# A nanobody against citrate lyase acyl carrier protein

The target is the bacterial citrate lyase acyl carrier protein: MIGSKGVVMEIQKTASAGTTEKCDCLVTVSTGSGGRTVELKSKVLYEYGDRMVALVHHCLTQMGIQDALVEVEDMGAFDHILVARLQAAVYRSQDKTENIPWGDLLYE

The starting nanobody, numbered sequentially along its chain, is: QVQLVESGGGLVQAGGSLRLSCAASGSISSFGTAGWYRQAPGKQRELVAAITSFGRINYADSVKGRFTLSRDNAKNTVYLQMNSLKPEDTAVYYCNVEGLREYWGQGTQVTVSS

A model of the two together, with the target as the first chain:
């Protein structure tokens, strides 16, 4: 499920979210080279890798992101965990020095 | 809870070298992104160098060829080797680590005199 705290348009810097603990994943986003690329390291790569990559691309499409490199180190995360980690990484990838509408920011 | 301990800053003459260290303490399962930012008085904080868990390293253009970022996973430590320092490198340098949460160090002052 993709939640929304605001409109996210592009990756502005490298950022990551998550862990490499059991049933989790560590997602890192950075600027791409003119498109969307997903690199996946997963303990279940053979069976679920294509689905995980497709899920990441779907999420990026929903967020309107056209240029990104997404690196996923997966330790068996459920789909909703992967989605949550991707959203957090994208949020962290925003330029923290810009004045972003306060409805979306509770961090200092 | 992770705490970041920075060390290695100080005063150095132009052309000199410093090595910054950032050691993570507490329980952290892995770094996703680890690196250094800097902020000079009156300027915005800027990225200096960062390394991802896949091993990709990004440097600011202003430091390429002079600064080297490295990571010792066994010690939960990242290092920034700063060579050929210039007065414009003068700033407070902050360690940043991202994984489950986002963590920042307290900052270490680097001052480069001409």
């Amino acid at each position: 499920m993709i939640g929304s705290k605001g409109v996210v348009m592009e990756i502005q810097k490298t950022a990551s979210a998550g862990t490499t603990e059991k049933c989790d994943c560590l997602v890192t986003v950075s600027t791409g080279s003119g498109g969307r690329t997903v690199e996946l390291k997963s303990k279940v790569l053979y069976e679920y890798g294509d689905r995980m990559v497709a899920l990441v691309h779907h999420c990026l499409t929903q967020m309107g992101i056209q240029d990104a490199l997404v690196e996923v180190e997966d330790m068996g995360a459920f789909d909703h965990i992967l989605v949550a980690r991707l959203q957090a990484a994208v949020y962290r990838s925003q330029d923290k020095t810009e004045n972003i509408p306060w409805g979306d920011l509770l961090y200092e | 809870q992770v705490q970041l301990v920075e060390s290695g800053g100080g005063l150095v003459q132009a052309g000199g070298s410093l090595r910054l260290s950032c050691a993570a303490s507490g329980s952290i399962s892995s770094f996703g992104t680890a690196g250094w930012y800097r902020q000079a008085p009156g300027k915005q904080r800027e990225l200096v160098a960062a390394i991802t868990s896949f091993g990709r390293i990004n440097y600011a253009d202003s430091v390429k060829g002079r600064f080297t970022l490295s990571r010792d996973n066994a010690k939960n430590t990242v290092y920034l080797q700063m060579n050929s320092l210039k007065p414009e490198d003068t700033a407070v340098y902050y360690c940043n680590v991202e994984g489950l949460r986002e963590y920042w160090g307290q900052g270490t002052q680097v001052t480069v005199s001409s």

Every structure and outcome here is computed, and none comes from measurement.

## The binder's loops against the target's strands

The binder's F54, in CDR2, rests against the target's E39, K41, E71 and V72, while its N58 hydrogen-bonds to target T14. After F54→K and N58→Y together, does the binder attach better than before?

No, it is predicted to attach less well, and no reliable bound structure emerges. Lysine might seem suited to the nearby glutamates, but it gives up a broad ring and brings positive charge toward target K41. The tyrosine could equally be responsible, so we keep the starting design as the current lead.

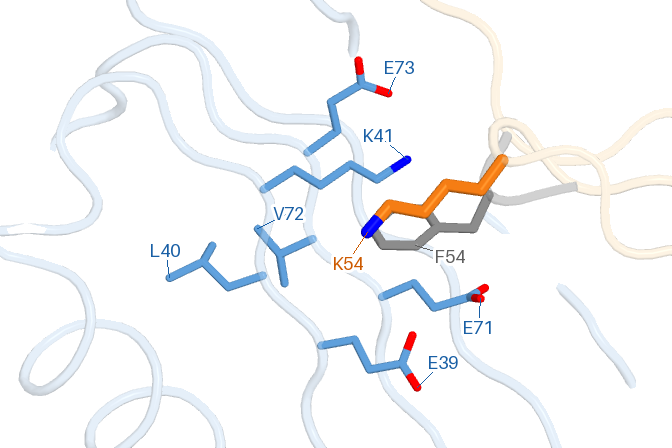
F54→K, laid onto the earlier pose, with target E39, L40, K41, E71, V72 and E73; the old side chain is gray, the new one orange and the target blue. The close-ups each come from a single predicted structure, whose polar contacts are dashed; the discussion ignores those that don't recur across predictions.

Also in CDR2, T52 lies against target T28. Is T52→S favourable or unfavourable for binding?

Unfavourable, by prediction, with no dependable placement of the binder. Serine keeps threonine's hydroxyl and lacks only its methyl group, so that small piece of nonpolar packing probably matters.

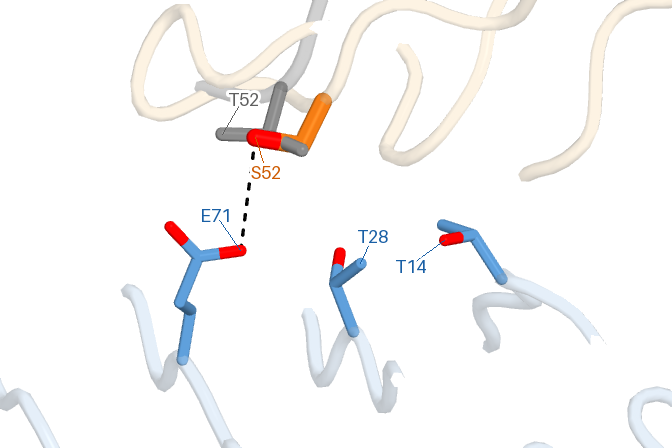
T52→S with target T14, T28 and E71.

In CDR3, the backbone of G99 hydrogen-bonds to the backbone of target G18 and to target R92. Will G99→V let the binder engage more strongly?

No, less strongly in the model, which cannot settle on a complex. Valine may disturb the local fit, but it has the same backbone bonding groups, so the contacts alone do not explain the loss.

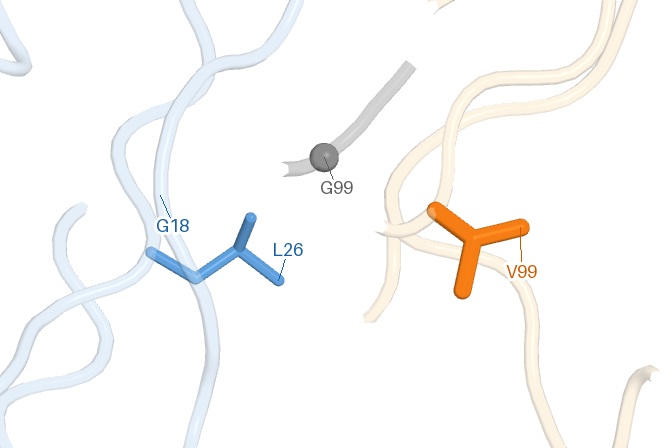
G99→V with target G18 and L26.

Now pair F54→N, which removes the ring from the target's strands, with R101→N, at a CDR3 residue that only grazes target R92. Does the binder attach better?

No, predicted attachment is poorer, and its position becomes uncertain. A short polar amide is a plausible misfit where a ring used to lie, though this step cannot separate the two replacements.

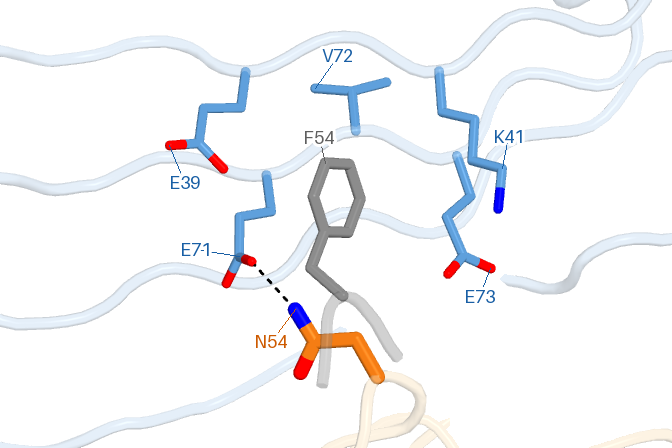
F54→N with target E39, K41, E71, V72 and E73.

G32, in CDR1, sits just within reach of target S16, L26 and T28. Is G32→N favourable?

It is computed to be unfavourable, and no convincing complex forms. Glycine may be useful precisely because it takes so little room, or because it permits a backbone turn that other residues resist.

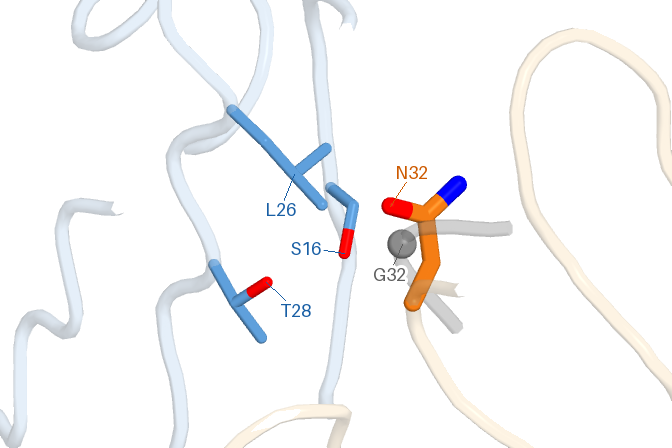
G32→N with target S16, L26 and T28.

## The patch around target K41 and E71

Return to the binder's F54, lying across target E39, K41, E71 and V72. Will F54→L let it engage more strongly?

No, the prediction is about as strong as before. Leucine packs against target K41, E71 and E73. The binder's S29 and S53 gain hydrogen bonds to target E21 and E73 respectively, while its L100 loses its packing on target T19. An aromatic ring therefore seems dispensable if another sizeable nonpolar group covers the carbon stems of these charged residues. With no gain, the current lead keeps F54.

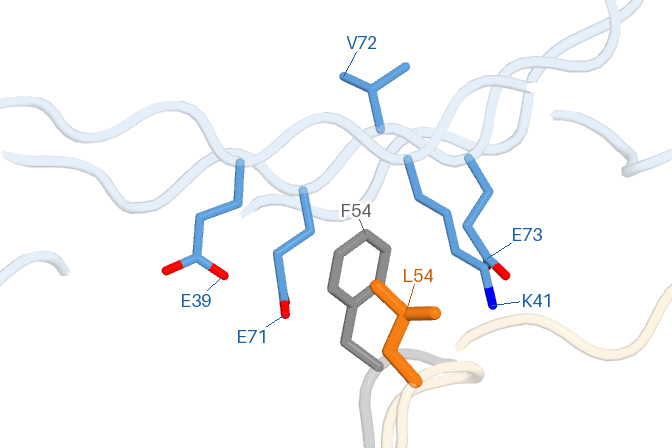
F54→L with target E39, K41, E71, V72 and E73.

The binder's neighbouring S53 has only glancing contact with target L26 and E73. If we make S53→D and also replace the ring on the strands through F54→D, is attachment better?

No, it is expected to be worse, and the model offers no trustworthy arrangement. Added negative charge near target E39, E71 and E73 is likely to be repelled, and the ring's packing is gone too. We cannot apportion the damage between the aspartates.

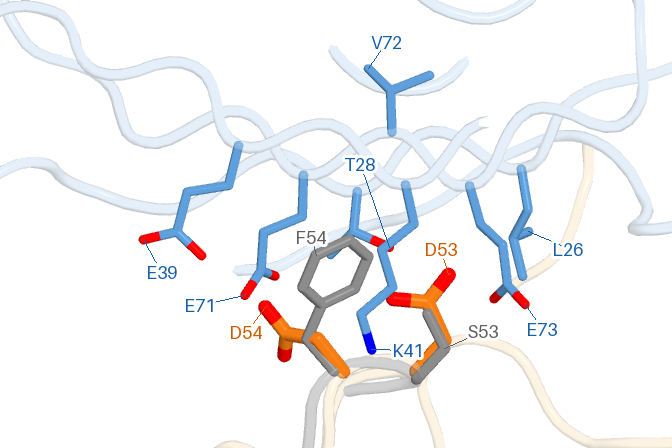
S53→D and F54→D, laid onto the earlier pose, with target L26, T28, E39, K41, E71, V72 and E73.

What about F54→V alone, facing the same patch of target E39, K41, E71 and V72: favourable or unfavourable?

The prediction is unfavourable, with the binding mode left unresolved. Compare leucine, which is tolerated. Valine is shorter and branches next to the backbone, suggesting that this position needs reach as well as nonpolar character.

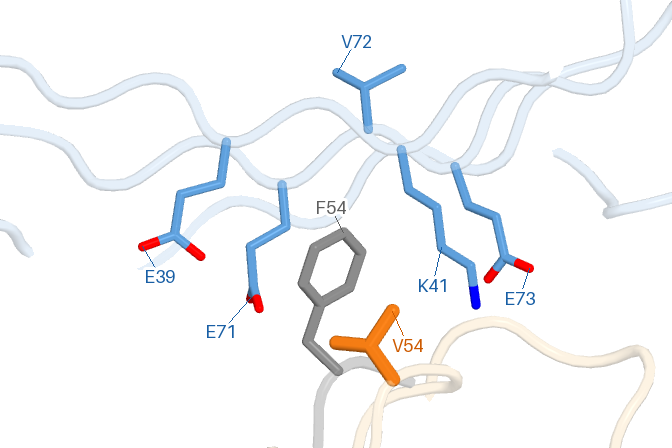
F54→V with target E39, K41, E71, V72 and E73.

## CDR1, CDR3 and the target loop from G18 to T20

The binder's G32 lightly brushes target S16, L26 and T28. Its L100 packs against target T19 and makes backbone hydrogen bonds to G18 and R92. Will G32→Y with L100→N strengthen engagement?

No, modelled engagement weakens, and no well-defined complex remains. Crowding at position 32 would agree with the earlier asparagine result, but losing leucine's nonpolar surface may also contribute.

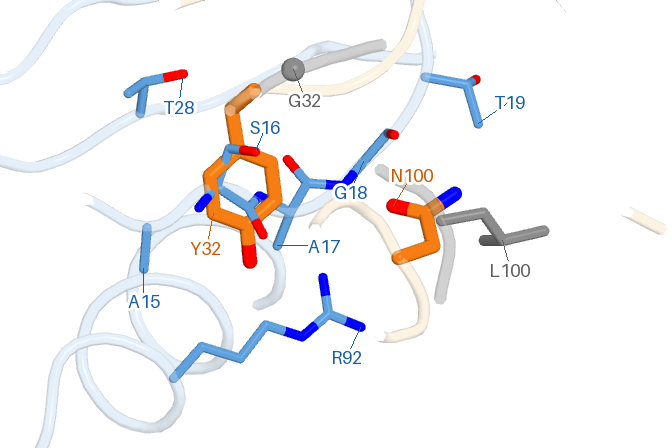
G32→Y and L100→N, laid onto the earlier pose, with target A15, S16, A17, G18, T19, T28 and R92.

F31, in CDR1, makes only faint contact with target L26. Does the binder attach better after F31→D?

No, less well according to the prediction, which fails to place it reliably. So light a contact hardly explains this. Perhaps the ring supports the shape of CDR1, or a charge is unwelcome beside the target's leucine.

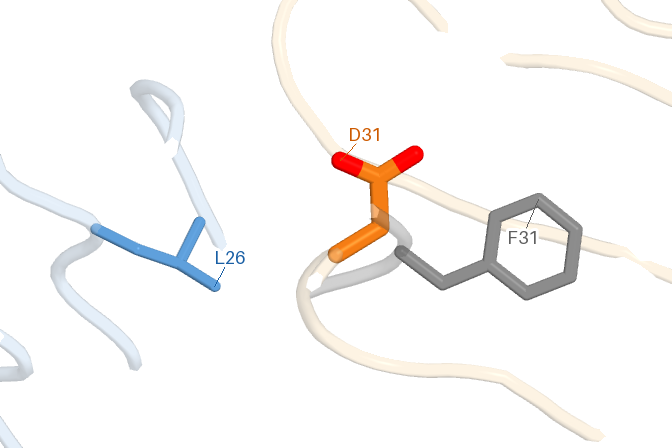
F31→D with target L26.

The binder's S30 skims target T20 and L26, and F31 skims L26. Is the pair S30→G and F31→L favourable or unfavourable?

Neither; it looks neutral in the calculation. G30 makes a backbone hydrogen bond to target T20, L31 stays marginally in touch with L26, and the binder's L100 stops packing against target T19. Gain and loss may cancel, and position 31 appears to accept another nonpolar residue, at least in this pairing. We carry neither replacement forward.

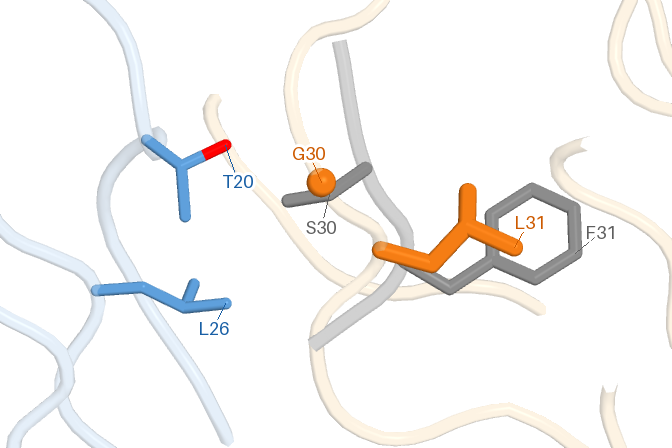
S30→G and F31→L with target T20 and L26.

Back in CDR3, G99 bonds through its backbone to target G18 and R92. Will G99→T let the binder engage more strongly?

No, about as strongly, the model says. T99 preserves those hydrogen bonds, although L100 again loses its packing with target T19. Threonine is shaped much like valine, so bulk alone cannot account for valine's result; the hydroxyl may be easier to accommodate in these polar surroundings. The current lead retains glycine.

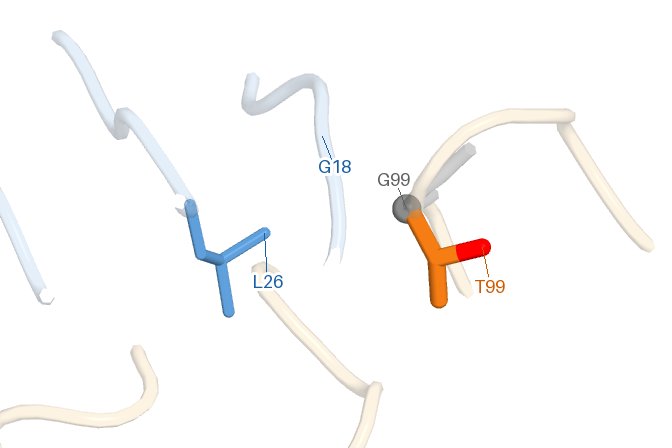
G99→T with target G18 and L26.

## From target T14 across to E21 and E71

N58, in CDR2, hydrogen-bonds to target T14. After N58→H on its own, does the binder attach better?

Yes, it is predicted to attach better. H58 packs against T14 in place of the hydrogen bond. A flat ring may cover the threonine more effectively while remaining polar enough for the edge of an interface. Any ring will not necessarily do, since tyrosine here is part of an earlier unfavourable pair. The H58 design becomes the current lead.

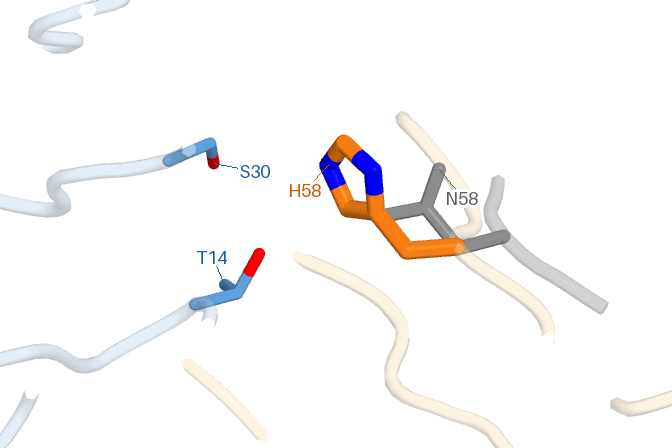
N58→H with target T14 and S30.

In CDR1, S29 scarcely reaches target T20. Is S29→Y favourable or unfavourable?

Neither, as the computed binding is about the same. Y29 merely brushes target T19 and E21, so its extra surface probably finds little to settle against. We keep serine.

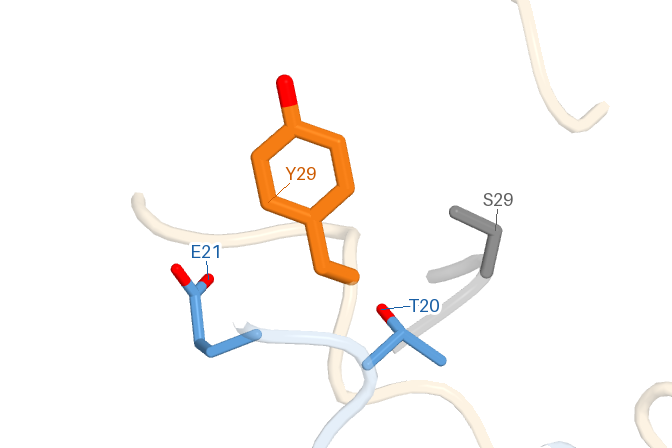
S29→Y, with the old binder laid onto the new pose, beside target T20 and E21.

T33, in CDR1, hydrogen-bonds to target S16 through both backbone and side chain, while R101 is only just in contact with target R92. Will T33→V together with R101→E strengthen engagement?

Yes, predicted engagement is far stronger. V33 trades the hydrogen bonds for packing against target T14, A15 and S16, and E101 still only grazes R92. Swapping a hydroxyl for a methyl may suit this stretch of small residues, and reversing the charge may ease repulsion from R92 even without close contact. Neither replacement is tested alone, so they share the credit and both enter the current lead.

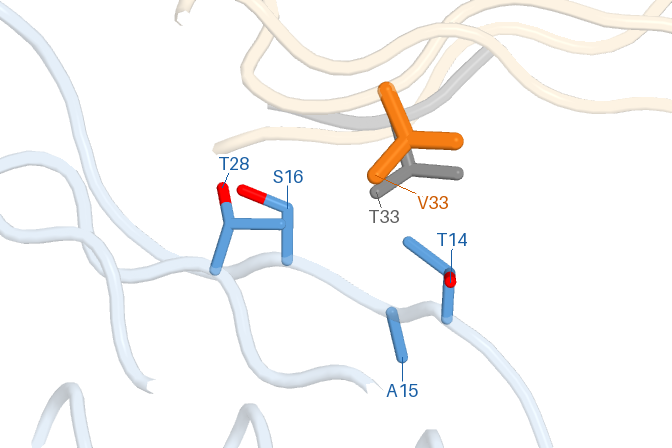
T33→V with target T14, A15, S16 and T28.

A50, in CDR2, has no consistent contact with the target. Does A50→V make the binder attach better?

Yes, attachment improves in the model. V50 reaches target T14, which the binder's V33 and H58 have also packed against. Its extra methyl groups probably fill space that alanine leaves empty, and the current lead gains V50.

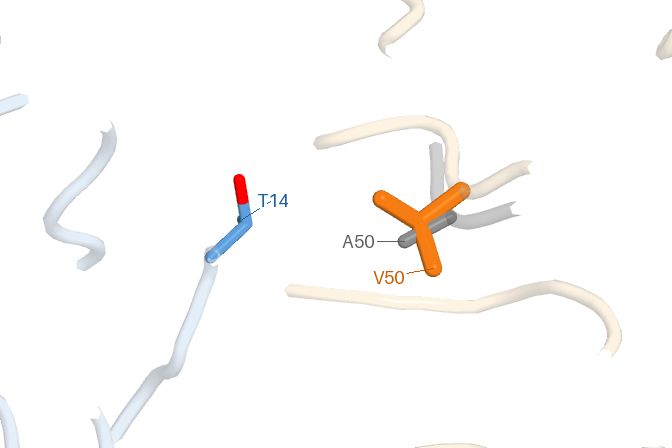
A50→V with target T14.

R56, also in CDR2, forms salt bridges with target E39 and E71 and leans on L69. Is R56→S favourable or unfavourable?

Favourable, by prediction. S56 hydrogen-bonds to target E71. The binder's F54 now also packs against target L40 and its H58 against target S30, while its E98 loses packing against target R92. Exposed salt bridges often yield little because water competes for the charges, and a shorter side chain may let CDR2 settle closer. S56 joins the current lead.

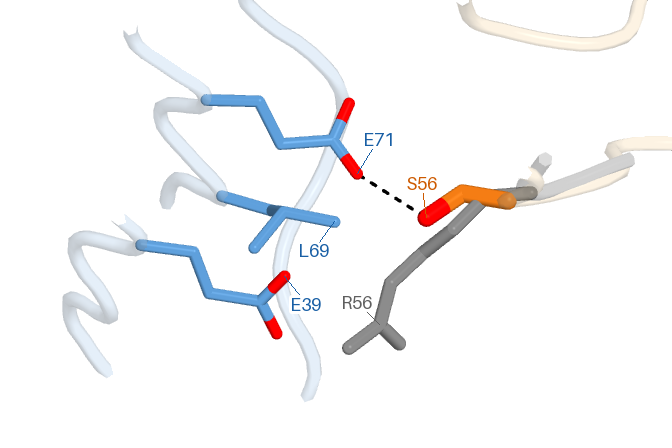
R56→S with target E39, L69 and E71.

## The whole interface

The best design carries T33→V, A50→V, R56→S, N58→H and R101→E. Its predicted binding is far better than that of the start, and its interface is modelled with confidence.

Its sequence is: QVQLVESGGGLVQAGGSLRLSCAASGSISSFGVAGWYRQAPGKQRELVAVITSFGSIHYADSVKGRFTLSRDNAKNTVYLQMNSLKPEDTAVYYCNVEGLEEYWGQGTQVTVSS

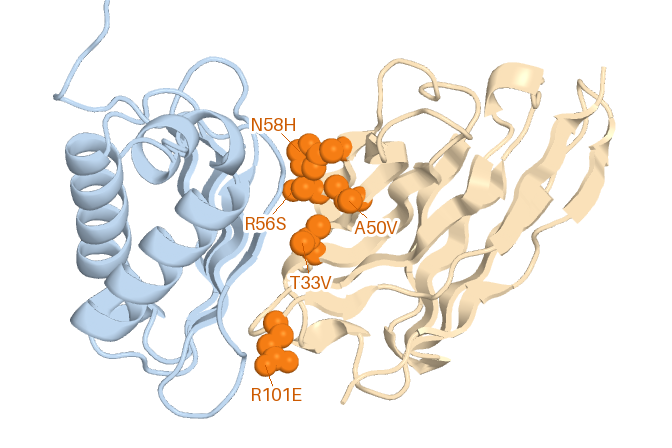
The final complex, with the target pale blue, the binder pale orange and the side chains that differ from the start as orange spheres.

What, then, does this target want from a binder? The predictions favour compact nonpolar side chains around target T14, supplied by V50 and V33, although the support for V33 comes jointly with E101 near target R92. Histidine is favoured at binder position 58, where it ends up packing against and hydrogen-bonding to target S30.

Across the target's strands at E39 to K41 and E71 to E73, the predictions favour a large nonpolar residue at binder position 54, either phenylalanine or leucine. Beside it they prefer threonine at 52, which packs against target T28 and E71, and serine at 56; both hydrogen-bond to E71. CDR3 contributes hydrogen bonds from E98 to the backbone of target S16, and from the backbone of G99 and L100 to target G18 and R92. CDR1 is best left with glycine at 32, whose backbone bonds to target T28, and a nonpolar residue at 31.

The predictions argue against trimming the binder's T52 to serine, enlarging G32, putting aspartate at 31, or using valine at 54 or 99. Polar or charged residues at 54 also look risky, although they are tried only in pairs.